Scientist: The target is a UspA domain-containing protein from Pseudomonas: MQSLMLATDLSSAAEPALRRAAALARKYHCPWFILHVVEDETPQAGQQSAGHLERRMEMLARLAGRAPEIWIEHGDVVDQVMACARWAEVDLLVLGAGSLGGYLRDLPCEMLVVPHARNAKAA

The starting nanobody, numbered sequentially like the target, is: EVQLVESGGGLVQAGGSLRLSCAASGFTLSDYASYWYRQAPGKEREWVAAIYILGITIYADSVKGRFTISRDNSKNTVYLQMNSLKPEDTAVYYCNVFRFGRPRGGANYWGQGTQVTVSS

Structure prediction before any mutation:
């Protein structure tokens, strides 16, 4: 494995996917990056994501043993995830639970869908 | 001919300060995220700080509030300002520049490291 990508909405429900991606980056000693897509082009209410991102990134870098790269893109989530996965030529895309995986059928890499916290066993 | 060269390491007393530099050649540093890592004797290499293309900075808990990462694009150099140094900061410090991408935009470069020794 040469690299992996995590696509996330930065929500607390996405925590299991964040931790799984960090664990895989540590296991394979590989570069990794996080993609966040801002969907509707309008300003988001309560724009606090920068501070949350910094705190999450610091925790994830500790878990993975290497800091991820961060990409923030605008537009349609599916389009941006596909474009970034192709451009970066990642080996693995990690996602949080759900409906997005069904829309990524032409993905040029392996995909791992991680259930939300309610579906993950507490350690 | 891509190179990262760290400098600014040395011996300093606890409570002192050092400024590390990582000069890049053969590529434009501002197109990449830049990172500092360190490795103490007998320990695994650990991440210290990052500065992203957009200028966001993040730090390991052990250095937050004491260390500052910065970048000077005109000098093609990334810095680590280390204040309030402690003996546990003793390590070889490595500069890393990383970016995903193809075709020619991908990079994962490491410097040779610079020794920092903090005496009590």
């Amino acid at each position: 494995m040469q690299s992996l990508m995590l696509a996330t909405d930065l929500s607390s429900a996405a925590e299991p996917a964040l931790r799984r991606a960090a664990a895989l980056a540590r296991k394979y000693h590989c570069p990794w990056f996080i993609l966040h897509v801002v969907e509707d082009e309008t300003p988001q209410a309560g724009q606090q994501s920068a501070g949350h991102l910094e705190r999450r990134m610091e925790m994830l870098a500790r878990l993975a043993g290497r800091a991820p790269e961060i990409w923030i893109e605008h537009g349609d989530v599916v389009d941006q995830v596909m474009a970034c996965a192709r451009w970066a030529e990642v080996d693995l895309l990690v996602l949080g639970a759900g409906s997005l995986g069904g829309y990524l059928r032409d993905l040029p890499c392996e995909m791992l869908v991680v259930p939300h916290a309610r579906n993950a066993k507490a350690a | 001919e891509v190179q990262l060269v760290e400098s600014g390491g040395g011996l300093v007393q606890a409570g002192g300060s050092l400024r590390l530099s990582c000069a890049a050649s053969g590529f434009t540093l501002s197109d990449y995220a830049s990172y500092w890592y360190r490795q103490a004797p007998g320990k695994e290499r650990e991440w210290v700080a990052a500065i992203y293309i957009l200028g966001i900075t993040i730090y390991a808990d052990s250095v937050k509030g004491r260390f500052t990462i910065s970048r000077d694009n005109s000098k093609n150099t990334v810095y680590l300002q280390m204040n309030s140094l402690k003996p546990e900061d003793t390590a070889v410090y490595y500069c890393n520049v990383f970016r995903f991408g193809r075709p020619r935009g991908g990079a994962n470069y490491w410097g040779q490291g610079t020794q920092v020794t903090v005496s009590s």

Colleague: Every structure and binding outcome here is a computed prediction, with no assay behind it.

Scientist: Do I53S in CDR2 and R102W in CDR3 make this a better binder?

Colleague: No, it is predicted to be worse. One replacement shrinks a hydrophobic side chain and the other trades charge for a large ring. Neither the starting design nor the mutant docks convincingly, so contacts cannot explain the decline.

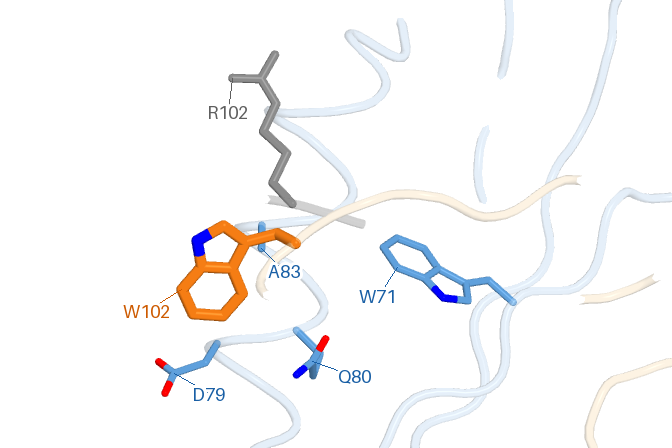
Binder R102W near target W71, D79, Q80 and A83, with the parent overlaid on the mutant's pose; close-ups show old side chains gray, new ones orange and target residues blue. Throughout, dashed lines are the polar contacts of just the one model drawn; some don't hold up in repeat predictions, and the text doesn't count them.

Scientist: How do I58S in CDR2 and F98H in CDR3 affect recognition of the target?

Colleague: Predicted recognition suffers. Both positions become more polar, and the binder's placement stays uncertain.

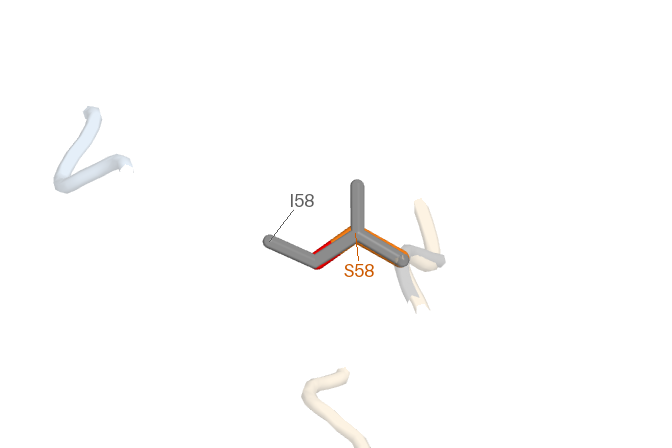
Binder I58S, with the parent overlaid and no target residue close enough to draw.

Scientist: What would you anticipate from Y52Q in CDR2 with F100Y in CDR3?

Colleague: A decline, in the model. Position 52 loses its ring and 100 gains a hydroxyl, but there is no reliable interface to interpret.

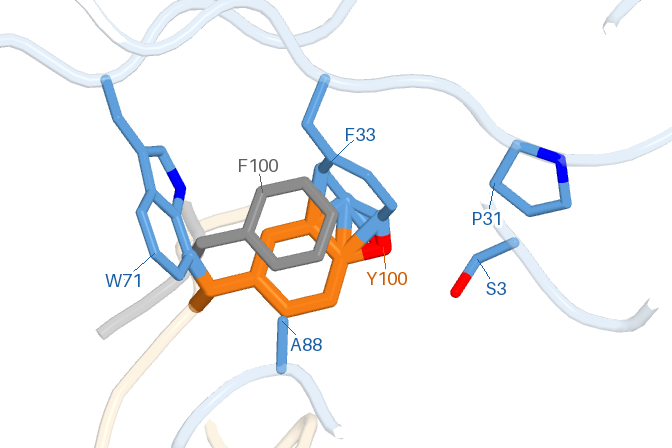
Binder F100Y near target S3, P31, F33, W71 and A88, with the parent overlaid.

Scientist: Do A50L in CDR2 and R99I in CDR3 improve the binder?

Colleague: No, it is computed to be worse. Both add hydrophobic character, yet it still finds no definite site.

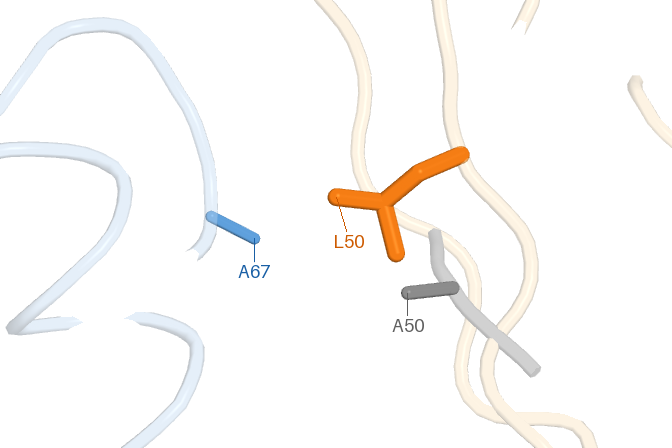
Binder A50L beside target A67.

Scientist: Could you help me understand the effect of I53L and F100L?

Colleague: Modelled recognition suffers. Both positions stay hydrophobic while changing shape, and the docking is too doubtful to show why that matters.

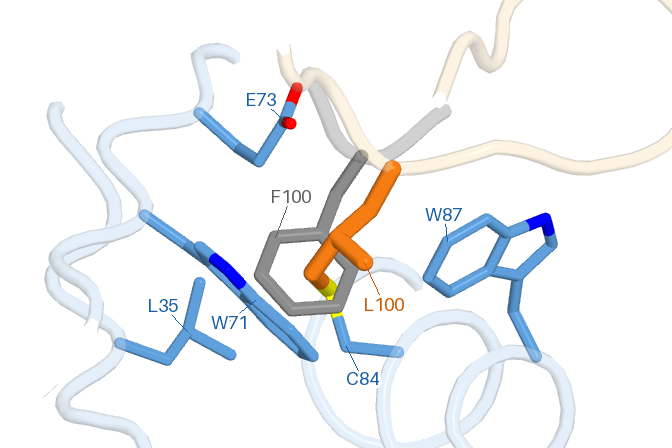
Binder F100L near target L35, W71, E73, C84 and W87, with the parent overlaid.

Scientist: And if you try I58L with F100H?

Colleague: I would expect weaker binding, again with no trustworthy pose. Every mutant that replaces F100 has fared worse, though each carries another change.

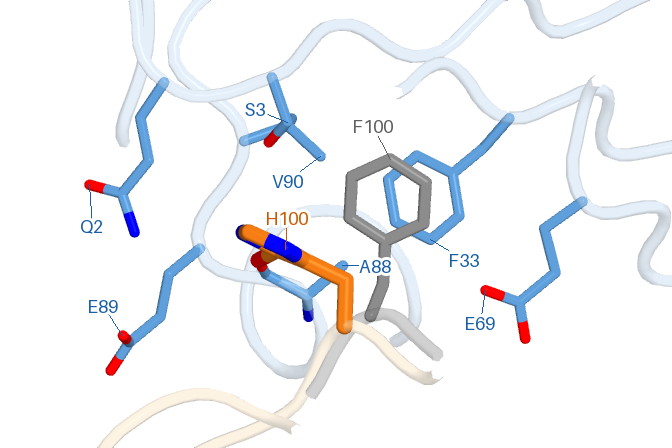
Binder F100H near target Q2, S3, F33, E69, A88, E89 and V90.

Scientist: Do Y35T in CDR1 and R102H make a better binder?

Colleague: No, a worse one by prediction. Both shorten large side chains, and the pose remains unresolved. The starting design is still the parent.

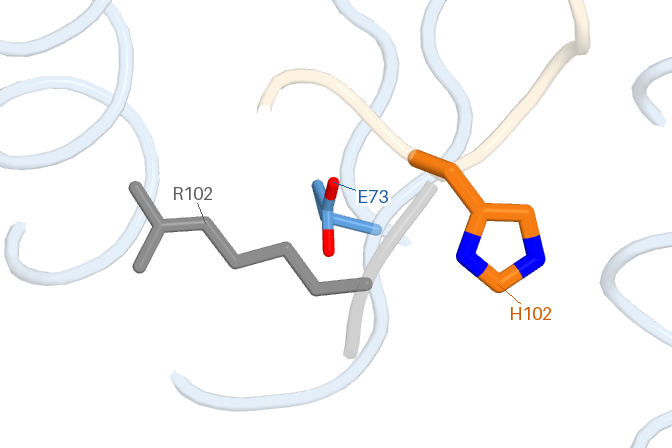
Binder R102H near target E73, with the parent overlaid.

Scientist: What happens to recognition with L54N in CDR2, plus R102G and N108D in CDR3?

Colleague: Predicted recognition improves greatly, and a credible pose appears. Binder D108 forms a salt bridge with R66 in a target loop, which neutral asparagine could not do. Binder G102 only grazes target W87 and E89, and binder N54 makes no consistent contact. The charge pair plausibly helps, and glycine may let CDR3 bend into place, but their shares cannot be separated. All three carry forward in the new parent.

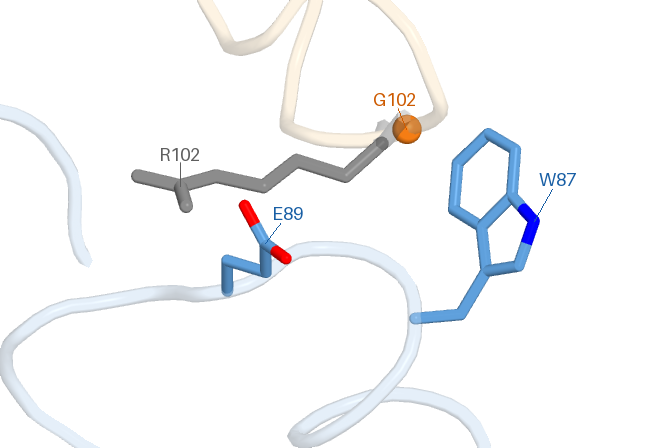
Binder R102G beside target W87 and E89.

Scientist: What would you anticipate from Y35E with G101D in CDR3?

Colleague: A steep predicted decline. In the parent, binder Y35 rests against target A67, and binder G101 makes a backbone-to-backbone hydrogen bond with target A88. The mutant loses its defined pose. Glutamate is a poor partner for alanine's methyl group, and a side chain at 101 may crowd that close backbone approach.

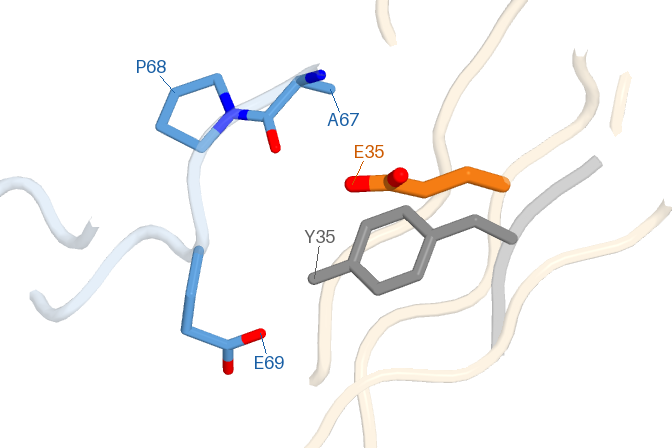
Binder Y35E near target A67, P68 and E69.

Scientist: Do G101F and D108Y make it a better binder?

Colleague: No, it is predicted to be far worse, with no dependable pose. Tyrosine lacks the charge for the salt bridge to target R66, and phenylalanine adds bulk where the binder's backbone meets target A88. Either could be responsible.

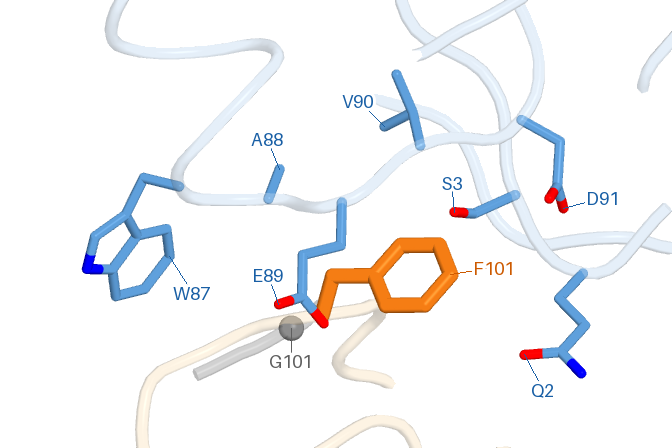
Binder G101F near target Q2, S3, W87, A88, E89, V90 and D91, with the mutant overlaid on the parent's pose.

Scientist: How do Y35I and G101Y affect recognition?

Colleague: It suffers badly in the model. The pose becomes uncertain, and with it the contacts to target A67 and A88. Acidic and aromatic replacements at binder 101 have now fared alike, suggesting a need for glycine's smallness or flexibility, though none is tested alone.

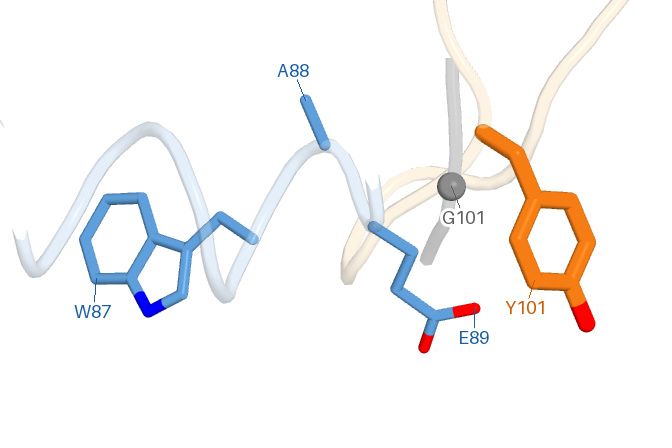
Binder G101Y near target W87, A88 and E89.

Scientist: Suppose you combine A33S in CDR1 with Y52Q?

Colleague: I would expect an improvement. Binder A33 only brushes E69 on a target strand, whereas serine's hydroxyl hydrogen-bonds to it. Binder Y52 lies against that same glutamate, while Q52 lightly touches it and target I70. Small polar partners may suit this acidic spot. Y52Q also appears in an earlier, poorer mutant, so I would not credit it alone. Both replacements join the parent.

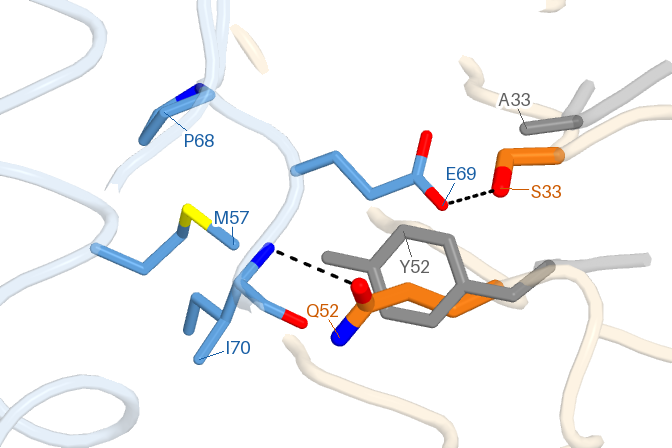
Binder Y52Q and A33S near target M57, P68, E69 and I70.

Scientist: Do Y35L and Q52I give a better binder?

Colleague: No, a much worse one is predicted. Binder L35 hardly reaches target A67, although binder I52 now nestles against target I70 and I72. Elsewhere, binder I56 meets target A50, binder F98 meets target E69, and binder K64 pairs with target E54. But binder Y37 leaves target R66, binder F100 leaves target W32, and the salt bridge from binder E44 to target R26 breaks. I infer that the binder shifts and gives up more valuable contacts than it gains, perhaps because it needs the broad ring at 35.

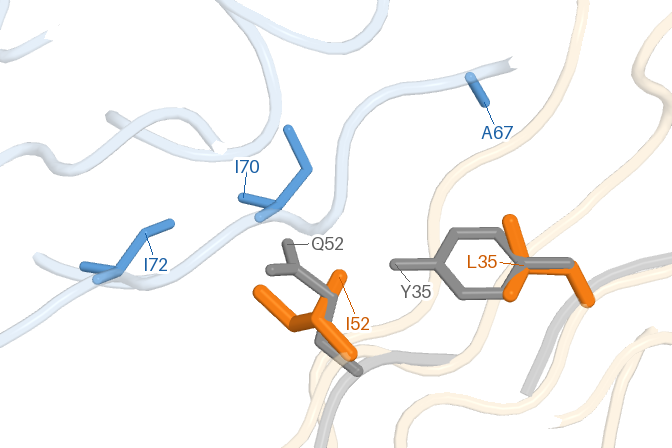
Binder Q52I and Y35L near target A67, I70 and I72, with the parent overlaid.

Scientist: What effect do G102I and R104N, both in CDR3, have on recognition?

Colleague: Predicted recognition is essentially the same. Binder 102 trades a glancing contact with target W87 for one with E89, and binder 104 trades target E89 for an equally faint touch on Q2. Binder Q52 and F98 settle against target E69 without evident benefit. Both replaced positions look peripheral, so glycine is apparently not essential at 102. The parent is unchanged.

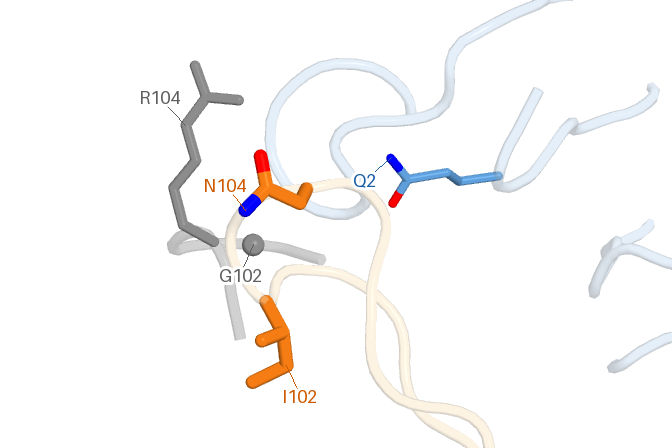
Binder G102I and R104N near target Q2, with the parent overlaid.

Scientist: What would you anticipate from T57I in CDR2 with F98H?

Colleague: An improvement in computed binding. Binder 57 has no lasting target contact before or after. Binder H98 keeps phenylalanine's contact with target P31 and adds E69, and a polar ring plausibly suits a site between proline and glutamate. In CDR2, Q52 now lies against target E69, I53 against target W71, and N54 hydrogen-bonds to the backbone of target I70. T57I could act indirectly, and F98H is also in an earlier, poorer mutant, so the credit stays shared. Both are kept.

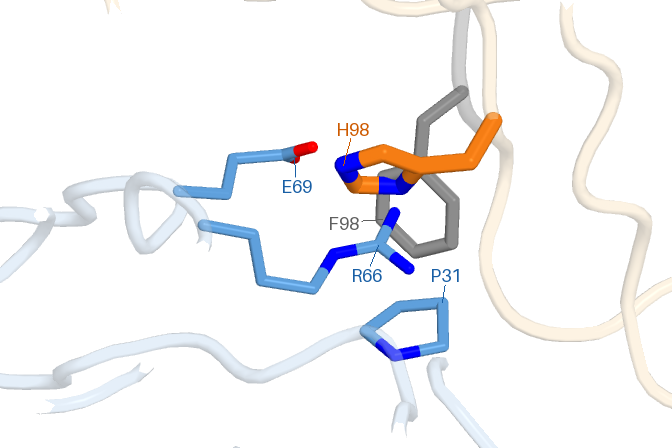
Binder F98H near target P31, R66 and E69.

Scientist: Which design comes out best overall?

Colleague: This last mutant, with A33S, Y52Q, L54N, T57I, F98H, R102G and N108D. It has a well-defined modelled interface and is predicted to bind far better than the start. Its sequence is: EVQLVESGGGLVQAGGSLRLSCAASGFTLSDYSSYWYRQAPGKEREWVAAIQINGIIIYADSVKGRFTISRDNSKNTVYLQMNSLKPEDTAVYYCNVHRFGGPRGGADYWGQGTQVTVSS

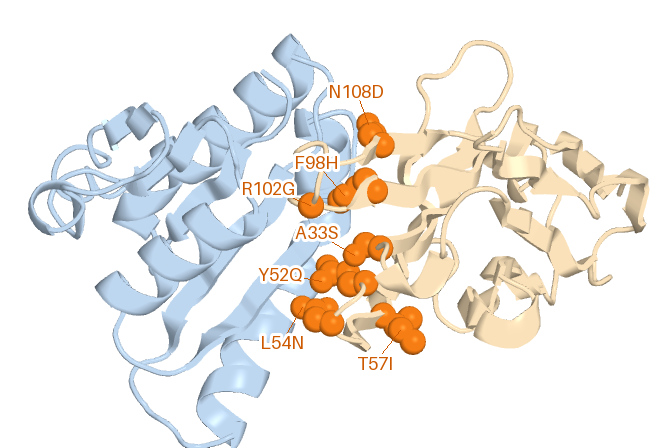
The final complex, with the target pale blue, the binder pale orange and side chains that differ from the start as orange spheres.

Scientist: So what does this target want from a binder?

Colleague: The predictions favor polar partners along the target's E69 to W71 strand. Binder S33 hydrogen-bonds to E69, binder H98 lies beside it, and binder Q52 and N54 bond to the I70 backbone. Hydrophobic binder I53 and I56 cover target W71 and I70, respectively.

They also favor aromatic packing. Binder F100 contacts target S3, P31, W32, F33, E69 and A88, while binder Y35 and Y37 sit on the target's R66 and A67 loop. Binder W47 and I58 lie along the target helix around M57. Acidic side chains suit binder 108 and 44, opposite target R66 and R26, although binder D61 sits near a like charge, target E58. Glycine suits binder 101, where the backbone bonds to target A88.

Binder 102 and 104 appear tolerant. With the caution that the evidence comes from combined replacements, the predictions argue against adding a side chain at 101, removing the ring at 35 or losing the charge at 108.